A leucine near the end of the target's chain sits among other helical leucines, forming a hydrophobic patch edged by polar and charged side chains. The target is a DUF7674 domain-containing protein from unclassified Bacteroidota, possibly just one domain of it, and the binder is a nanobody. All structures and binding effects here come from computation rather than measurement.

Target sequence: METRIHKALYQWFPDAFSDDKKSVIESDYITLRRLAKYEIKLINGNCENKTEPFKIINLLYSEGSLYEKNTIENEFLKVIASEEKSMTLQEHLNLMPEALRSIYLKVILQN

Starting nanobody: QVQLQESGGGLVQPGGSLRLSCAASGTDHVPPLLGWYRQAPGKERELVASIVLDGLAYYAESVEGRFTISRDNVKNTLYLQMNSLKPEDTAMYYCRDRFENSWGQGTQVTVSS

The predicted pose of the binder on its target:
């Protein structure tokens, strides 16, 4: 059964998953980690749509179950946080909806 | 290499207040992410509060509403105003520059009647 996370991410970000084979349905963990890597590429390439993954993640998080919130923190935000550097922190926070910023800081600081 | 020096700890009654300071030196840039952590005897070190250059702050649930983090980017100093102190706030308090992964020596806060 396709999850709310998987359905939303494949619908909104087909380019992030364009190399997928139709016969393989990946878990929410893998799907979120792949979106995080896609977002890092959008940021590094200064792409116009670099804010869009954060907007969709914020929507999923804000109405999410405990499972969805924890999975987004551990599989999406943590991946982005692992690449975070002192020179880029403020820029990356500015790409996020306001509600997501404090959650991201928690994730950075717990590691 | 950044050096961090905490001060302002002490013994205080429950319900009292303390203000901790952390002076950062040995760097020519303003640290983008600073935080206060604490460690009680027999417990793991835990995040208390953090603050970014622009003033965006995070607070642990256990201290929200009672503690206020702030920074003075001209003096390169981090502060923690601690109000309505409880015995469970007793710990060694450390400041951290997250990206230099630098820690101060700590300042003891003891809340006891």
């Amino acid at each position: 059964m396709e999850t709310r996370i998987h359905k939303a991410l494949y619908q909104w970000f087909p380019d992030a998953f364009s190399d997928d084979k139709k016969s393989v349905i990946e878990s929410d963990y893998i799907t979120l980690r792949r979106l995080a890597k896609y977002e890092i590429k959008l940021i590094n390439g200064n792409c116009e749509n670099k804010t869009e993954p954060f907007k969709i993640i914020n929507l999923l998080y804000s109405e999410g179950s405990l499972y969805e919130k924890n999975t987004i923190e551990n599989e999406f935000l943590k991946v982005i946080a692992s690449e975070e550097k002192s020179m880029t922190l403020q820029e990356h926070l500015n790409l996020m909806p306001e509600a997501l910023r404090s959650i991201y800081l928690k994730v950075i600081l717990q590691n | 290499q950044v050096q961090l020096q905490e001060s302002g700890g002490g013994l205080v009654q429950p319900g009292g207040s303390l203000r901790l300071s952390c002076a950062a030196s040995g760097t020519d840039h303003v640290p983008p992410l600073l935080g206060w952590y604490r460690q009680a005897p027999g417990k793991e070190r835990e995040l208390v509060a953090s603050i970014v250059l622009d003033g965006l702050a995070y607070y642990a649930e256990s201290v929200e509403g009672r503690f206020t983090i702030s920074r003075d980017n001209v003096k390169n100093t981090l502060y923690l105003q601690m109000n309505s102190l409880k015995p469970e706030d007793t710990a060694m308090y450390y400041c951290r520059d997250r990206f230099e992964n630098s820690w101060g020596q700590g300042t003891q806060v003891t809340v006891s009647s």

Numbering runs sequentially along each chain, without an antibody scheme. In the starting model, the target's Leu109 is surrounded by the binder's Leu33 (CDR1), Ser50 (CDR2), Arg98 (CDR3) and framework Leu47, while framework Tyr37 hydrogen-bonds to its backbone. Each trial mutates the parent, meaning the best design so far, which is initially the starting nanobody.

## Y58Q and R98M

What is the expected affinity change for Y58Q with R98M? None to speak of. In CDR2, Tyr58 lies against the target's Lys106, whereas glutamine meets Ser102 and Leu105. Methionine keeps Arg98's contact with target Ile108 and Leu109 but loses the hydrogen bond to the Ile108 backbone. The binder's Leu56 also leaves target Arg101. Gains and losses may cancel, and the parent stays.

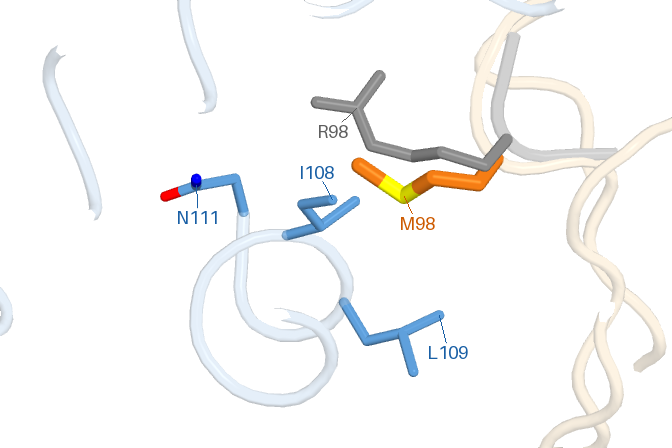
R98M beside target Ile108, Leu109 and Asn111, with the old side chain gray, the new one orange and target residues blue. Each close-up shows one of several predicted models, with close polar atoms joined by dashes; the discussion ignores those that don't recur across predictions.

## L33Y and R98L

Is L33Y with R98L likely to make the binder stickier? No, likely less sticky. Leu33 normally nestles against the target's Leu89, Leu105 and Leu109. Tyrosine brings bulk and a hydroxyl to that oily spot, while leucine cannot make Arg98's side-chain hydrogen bond. The variant has no reliable modelled placement, and either mutation could be responsible.

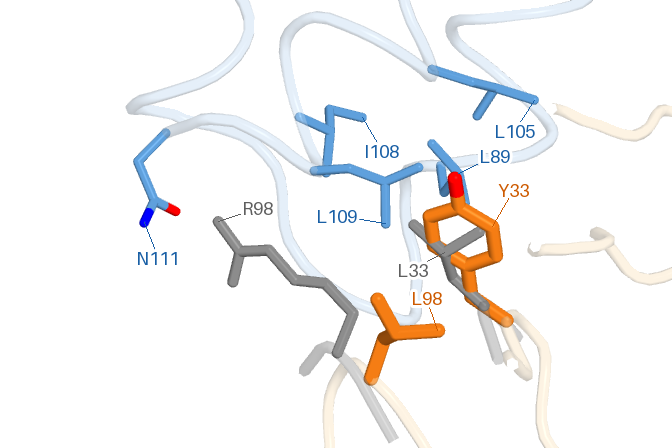
L33Y and R98L with target Leu89, Leu105, Ile108, Leu109 and Asn111.

## D54S

Does D54S affect how the binder holds the target? It doesn't appear to, in the prediction. Asp54 in CDR2 rests against the target's Gln90 and hydrogen-bonds to it, while serine only grazes it. That bond seems to be worth little, perhaps because water can replace it. The parent keeps its aspartate.

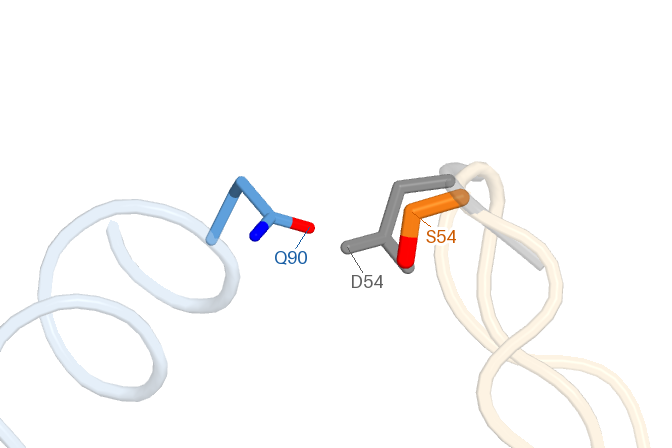
D54S beside target Gln90.

## F99Q

Does F99Q enhance binding? No, it is predicted to reduce it. Phe99 in CDR3 spreads its ring across the target's Glu84, Lys85, Ser86 and Leu89. With glutamine, the model cannot place the binder with confidence. A flexible, polar side chain probably substitutes poorly for that broad nonpolar face.

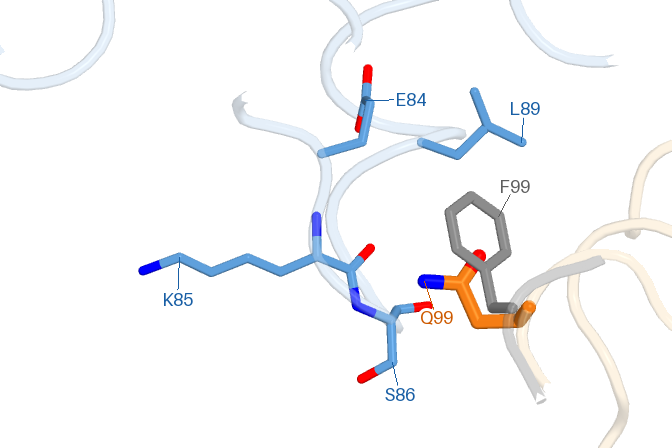
F99Q with target Glu84, Lys85, Ser86 and Leu89.

## L33H and L56I

Is L33H with L56I an improvement or a regression in binding? A predicted regression. Histidine puts a polar ring where Leu33 meets the target's leucines. Isoleucine moves the branch point of Leu56, a CDR2 residue touching target Leu93, Arg101 and Leu105. The new contacts are uncertain, and the two effects cannot be separated.

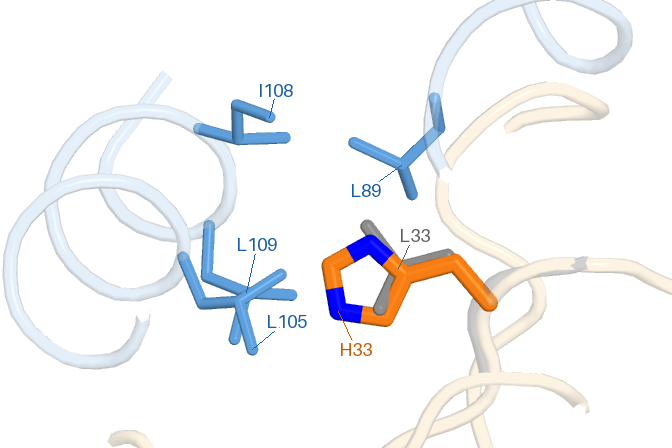
L33H with target Leu89, Leu105, Ile108 and Leu109.

## D54P and F99Q

How is affinity expected to change with D54P and F99Q? It decreases. Proline removes the side chain that bonds to target Gln90 and constrains CDR2, while glutamine again removes the ring beside target Leu89. No dependable pose emerges. Since F99Q alone already does harm, this says little about proline.

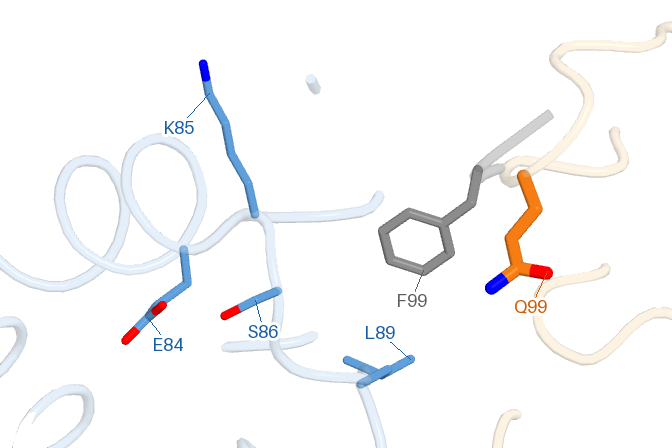
F99Q beside target Glu84, Lys85, Ser86 and Leu89.

## L33F and R96I

Are L33F and R96I likely to make the binder stickier? No, binding is likely unchanged. Phenylalanine reaches the same target leucines as Leu33, so a larger nonpolar group can fit here. In CDR3, Arg96 only brushes target Leu109 and Asn111, and isoleucine makes no lasting contact. The binder's Tyr58 gains contact with Leu109 as its Arg98 loses it. Neither mutation is carried forward.

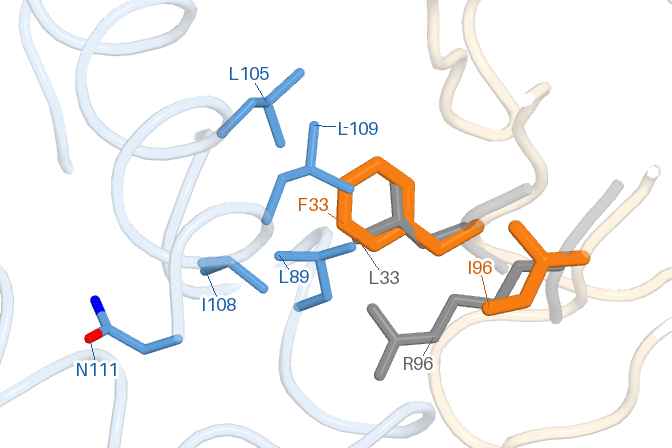
L33F and R96I with target Leu89, Leu105, Ile108, Leu109 and Asn111.

## F99H

Does F99H affect binding? It seems to: predicted binding weakens. Histidine keeps a flat ring where Phe99 covers the target's Glu84 to Ser86 and Leu89, yet the binder's placement becomes uncertain. A ring alone is apparently insufficient when it is smaller and more polar.

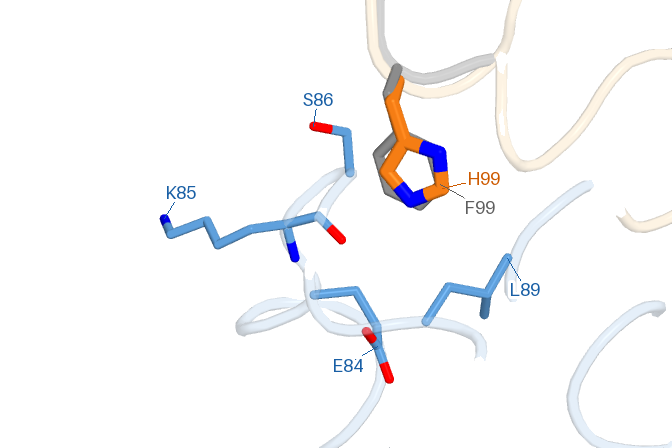
F99H with target Glu84, Lys85, Ser86 and Leu89.

## L56R and F99Y

Does L56R with F99Y enhance binding? No, modelled binding is essentially unaltered. Arginine trades Leu56's packing for a hydrogen bond to target Asn94, and brings its positive charge close to target Arg101. Tyrosine keeps Phe99's contact with target Lys85 and Ser86 but not with Glu84 or Leu89.

Nearby, the binder's Tyr58 shifts from target Lys106 to Arg101 and Leu105, its Ser50 leaves target Leu109, and its Val52 leaves target Leu93. A phenylalanine-sized ring seems acceptable at 99, at least in this pairing, but the parent stays.

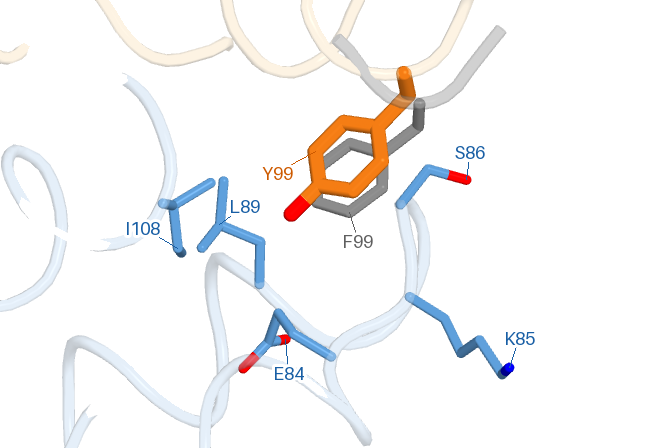
F99Y with target Glu84, Lys85, Ser86, Leu89 and Ile108.

## Y58E and R98Y

For binding, is Y58E with R98Y a step forward or back? Neither; it is predicted to perform on par. Glutamate gives up Tyr58's contact with target Lys106 to touch and hydrogen-bond to Ser102. Tyrosine reproduces Arg98's contacts, bonding to the target's Ile108 backbone and leaning on Ile108 and Leu109. That role evidently needs no positive charge. The pair is not adopted.

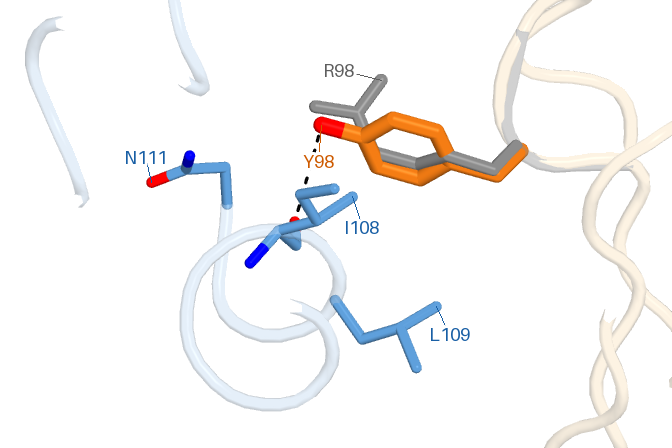
R98Y with target Ile108, Leu109 and Asn111.

## L33R

What affinity change is expected for L33R? A large decrease. Arginine replaces a side chain that sits against the target's Leu89, Leu105 and Leu109, and the model finds no trustworthy arrangement. The likely cost is taking a charge out of water and pressing it against leucines that cannot compensate.

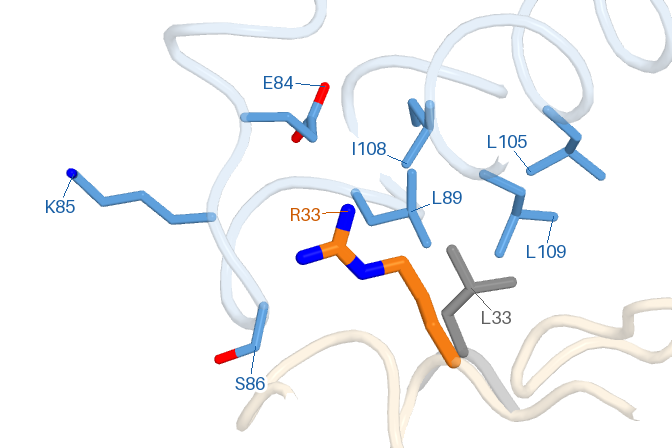
L33R, laid onto the parent's pose, with target Leu89, Leu105, Leu109 and neighbouring residues.

## L33P

Is L33P likely to make the binder stickier? No, likely less sticky, and its placement is uncertain. Proline is nonpolar, but it probably lacks Leu33's reach toward the target's leucines. Following the binder's Pro31 and Pro32, it may also distort the end of CDR1.

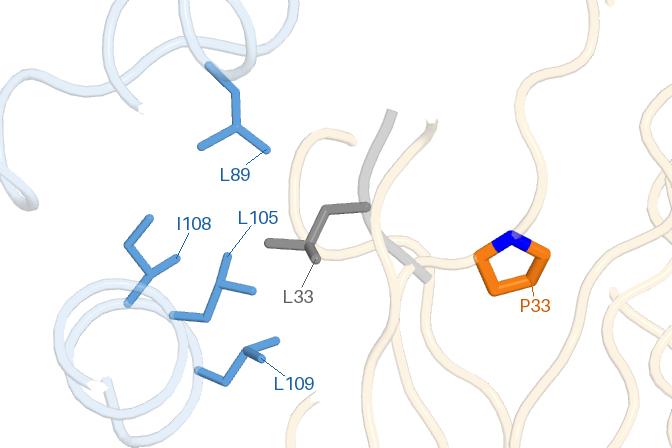
L33P, laid onto the parent's pose, with target Leu89, Leu105, Ile108 and Leu109.

## L33F and R98K

Do L33F and R98K affect binding? They seem to: computed binding weakens, with no settled pose. Phenylalanine fits against the target's leucines when paired with R96I, which casts suspicion on lysine. It keeps Arg98's charge but may not reproduce its fit around target Ile108. However, methionine is tolerated there in another pairing, so the trouble could lie in this particular combination.

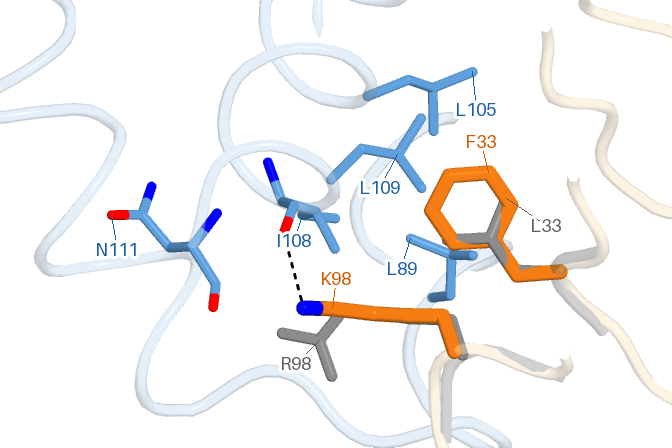
L33F and R98K with target Leu89, Leu105, Ile108, Leu109 and Asn111.

## F99E

Does F99E enhance binding? No, it reduces predicted binding. Glutamate might in principle pair with the target's Lys85, but Phe99 also adjoins its acidic Glu84 and nonpolar Leu89. The model supports no firm set of new contacts. As with glutamine and histidine, losing the large hydrophobic ring is the plausible cause.

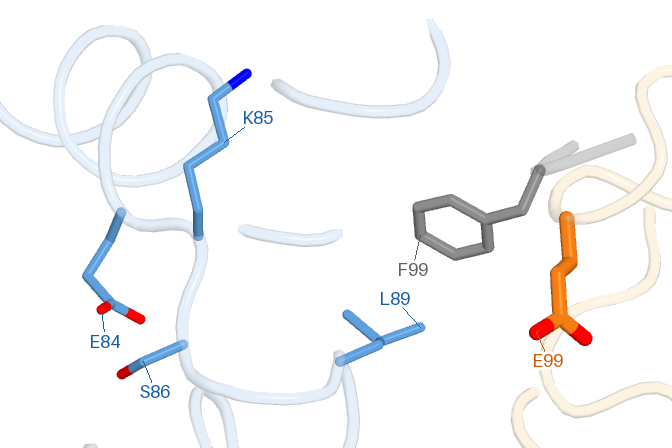
F99E with target Glu84, Lys85, Ser86 and Leu89.

## L33K and Y58I

Is L33K with Y58I an improvement or a regression? A large regression in predicted binding, with no credible pose. Lysine brings a charge to the target's leucine patch, and isoleucine replaces the ring beside target Lys106. The resemblance to L33R suggests that the charge is to blame, but Y58I cannot be judged separately.

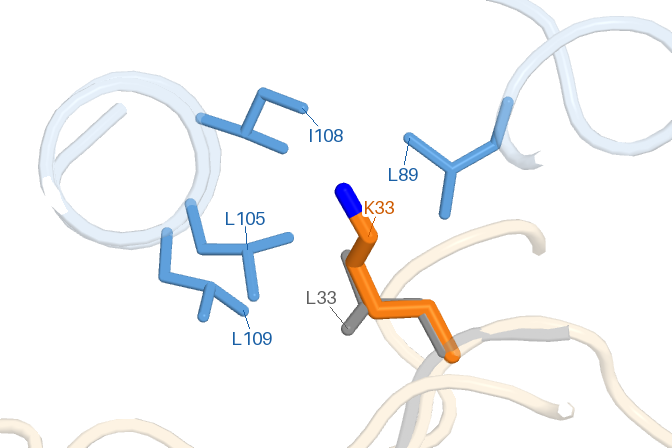
L33K, laid onto the parent's pose, with target Leu89, Leu105, Ile108 and Leu109.

## Y58V

What is the expected affinity change for Y58V? A large increase. Where Tyr58 rests on the target's Lys106, valine keeps that contact and adds Ser102 and Leu105. A compact, branched, nonpolar side chain seems to sit more snugly against this helix than the long ring does.

Glutamine and glutamate also reach Ser102, but both are polar and lose Lys106, and neither brings a gain in the pair where it appears. Here the mutation stands alone, so valine earns the credit. The Y58V variant becomes the parent.

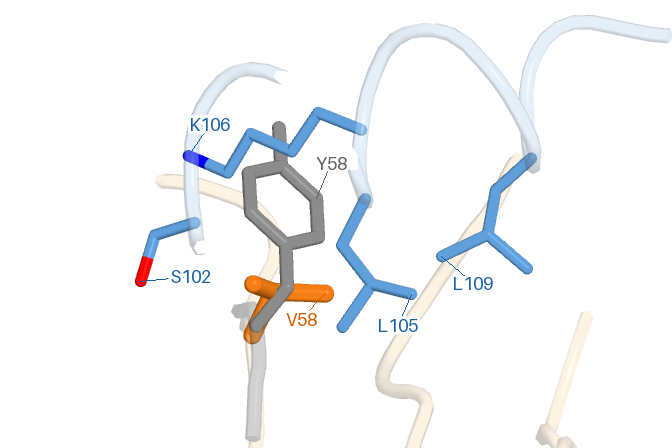
Y58V with target Ser102, Leu105, Lys106 and Leu109.

## V52T and R98Y

Are V52T and R98Y likely to make the new parent stickier? Yes, likely stickier. In CDR2, threonine keeps Val52's branched shape and its contact with target Leu93 and Leu105, but loses Leu89. In this parent Arg98 no longer rests on target Leu109. Tyrosine restores that contact while still touching Ile108 and bonding to its backbone. The binder's Arg96 loses a hydrogen bond it makes in this parent to the target's Asn111 backbone.

The ring's added coverage could explain the gain, but R98Y gives no net benefit alongside Y58E, and neither mutation is tested alone. Both join Y58V in the parent.

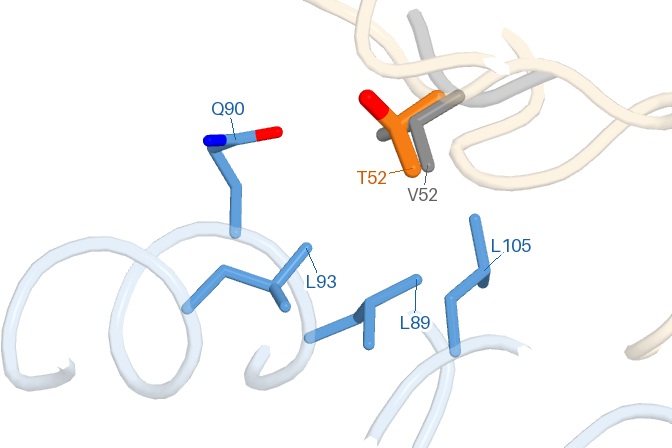
V52T with target Leu89, Gln90, Leu93 and Leu105.

## S50Y and F99L

Does S50Y with F99L affect binding? It seems to: predicted binding weakens sharply, and the binder's position becomes doubtful. Little Ser50 lies directly against the target's Leu109, where tyrosine may not have room. Leucine keeps position 99 hydrophobic but lacks the flat face that Phe99 lays over target Glu84 to Ser86 and Leu89. Either or both could be at fault, and the parent stays.

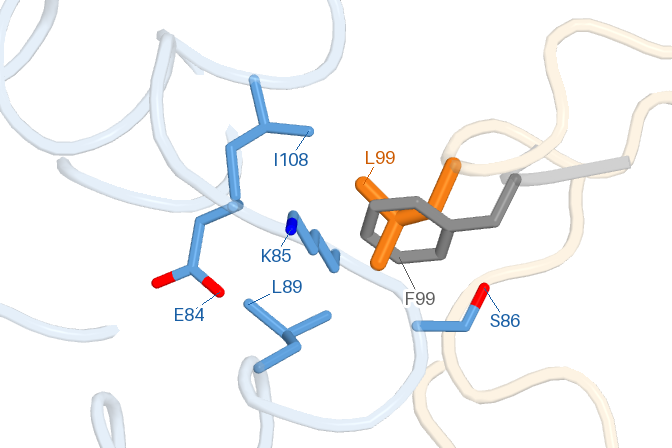
F99L with target Glu84, Lys85, Ser86, Leu89 and Ile108.

## H29E

Does H29E enhance binding? No, it is predicted to stay about the same. Neither histidine nor glutamate at this CDR1 position keeps in touch with the target, so the added charge probably has nothing to act on. The mutation is not retained.

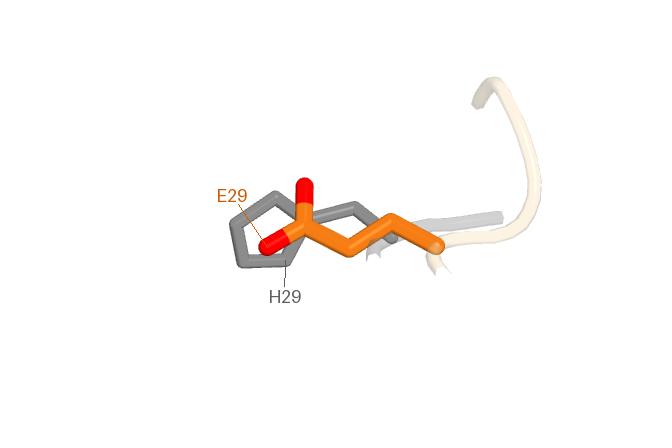
H29E, with no target residue close enough to be drawn.

## What the target asks of a binder

The best design carries V52T, Y58V and R98Y. It is predicted to bind far better than the starting nanobody, with a confidently modelled interface.

Final nanobody: QVQLQESGGGLVQPGGSLRLSCAASGTDHVPPLLGWYRQAPGKERELVASITLDGLAVYAESVEGRFTISRDNVKNTLYLQMNSLKPEDTAMYYCRDYFENSWGQGTQVTVSS

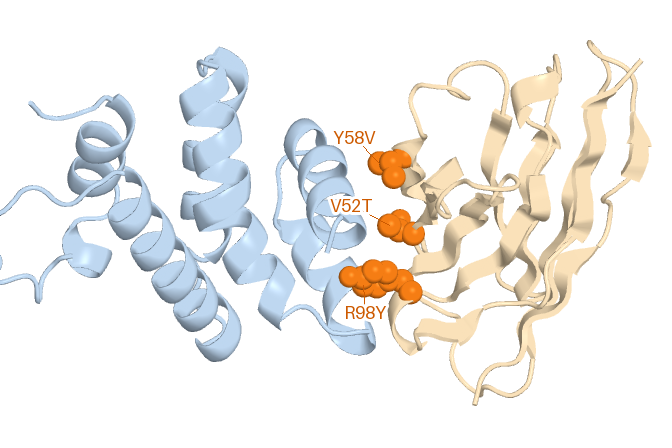
The whole final complex, with the target pale blue, the binder pale orange and the side chains that differ from the start as orange spheres.

The predictions favor close nonpolar coverage of the target's Leu89, Leu93, Leu105 and Leu109. Binder position 33 is central and suits leucine, with phenylalanine tolerated in one pairing. Position 99 suits a large aromatic ring, with phenylalanine spanning target Glu84 to Ser86 and Leu89. The clearest gain comes from compact valine at binder position 58, against target Ser102, Leu105 and Lys106.

At binder position 98, tyrosine can both cover target Ile108 and Leu109 and bond to the backbone, though its predicted benefit appears only together with threonine at 52. The binder's Leu47, Ser50 and Leu56 complete the cover of the patch, while its positions 29 and 54 seem more forgiving.

The predictions argue most strongly against a positive charge at binder position 33, and also against proline there and glutamine, glutamate or histidine at 99. Polar rings at 33 and bulk at 50 deserve caution, although that evidence comes only from paired mutations.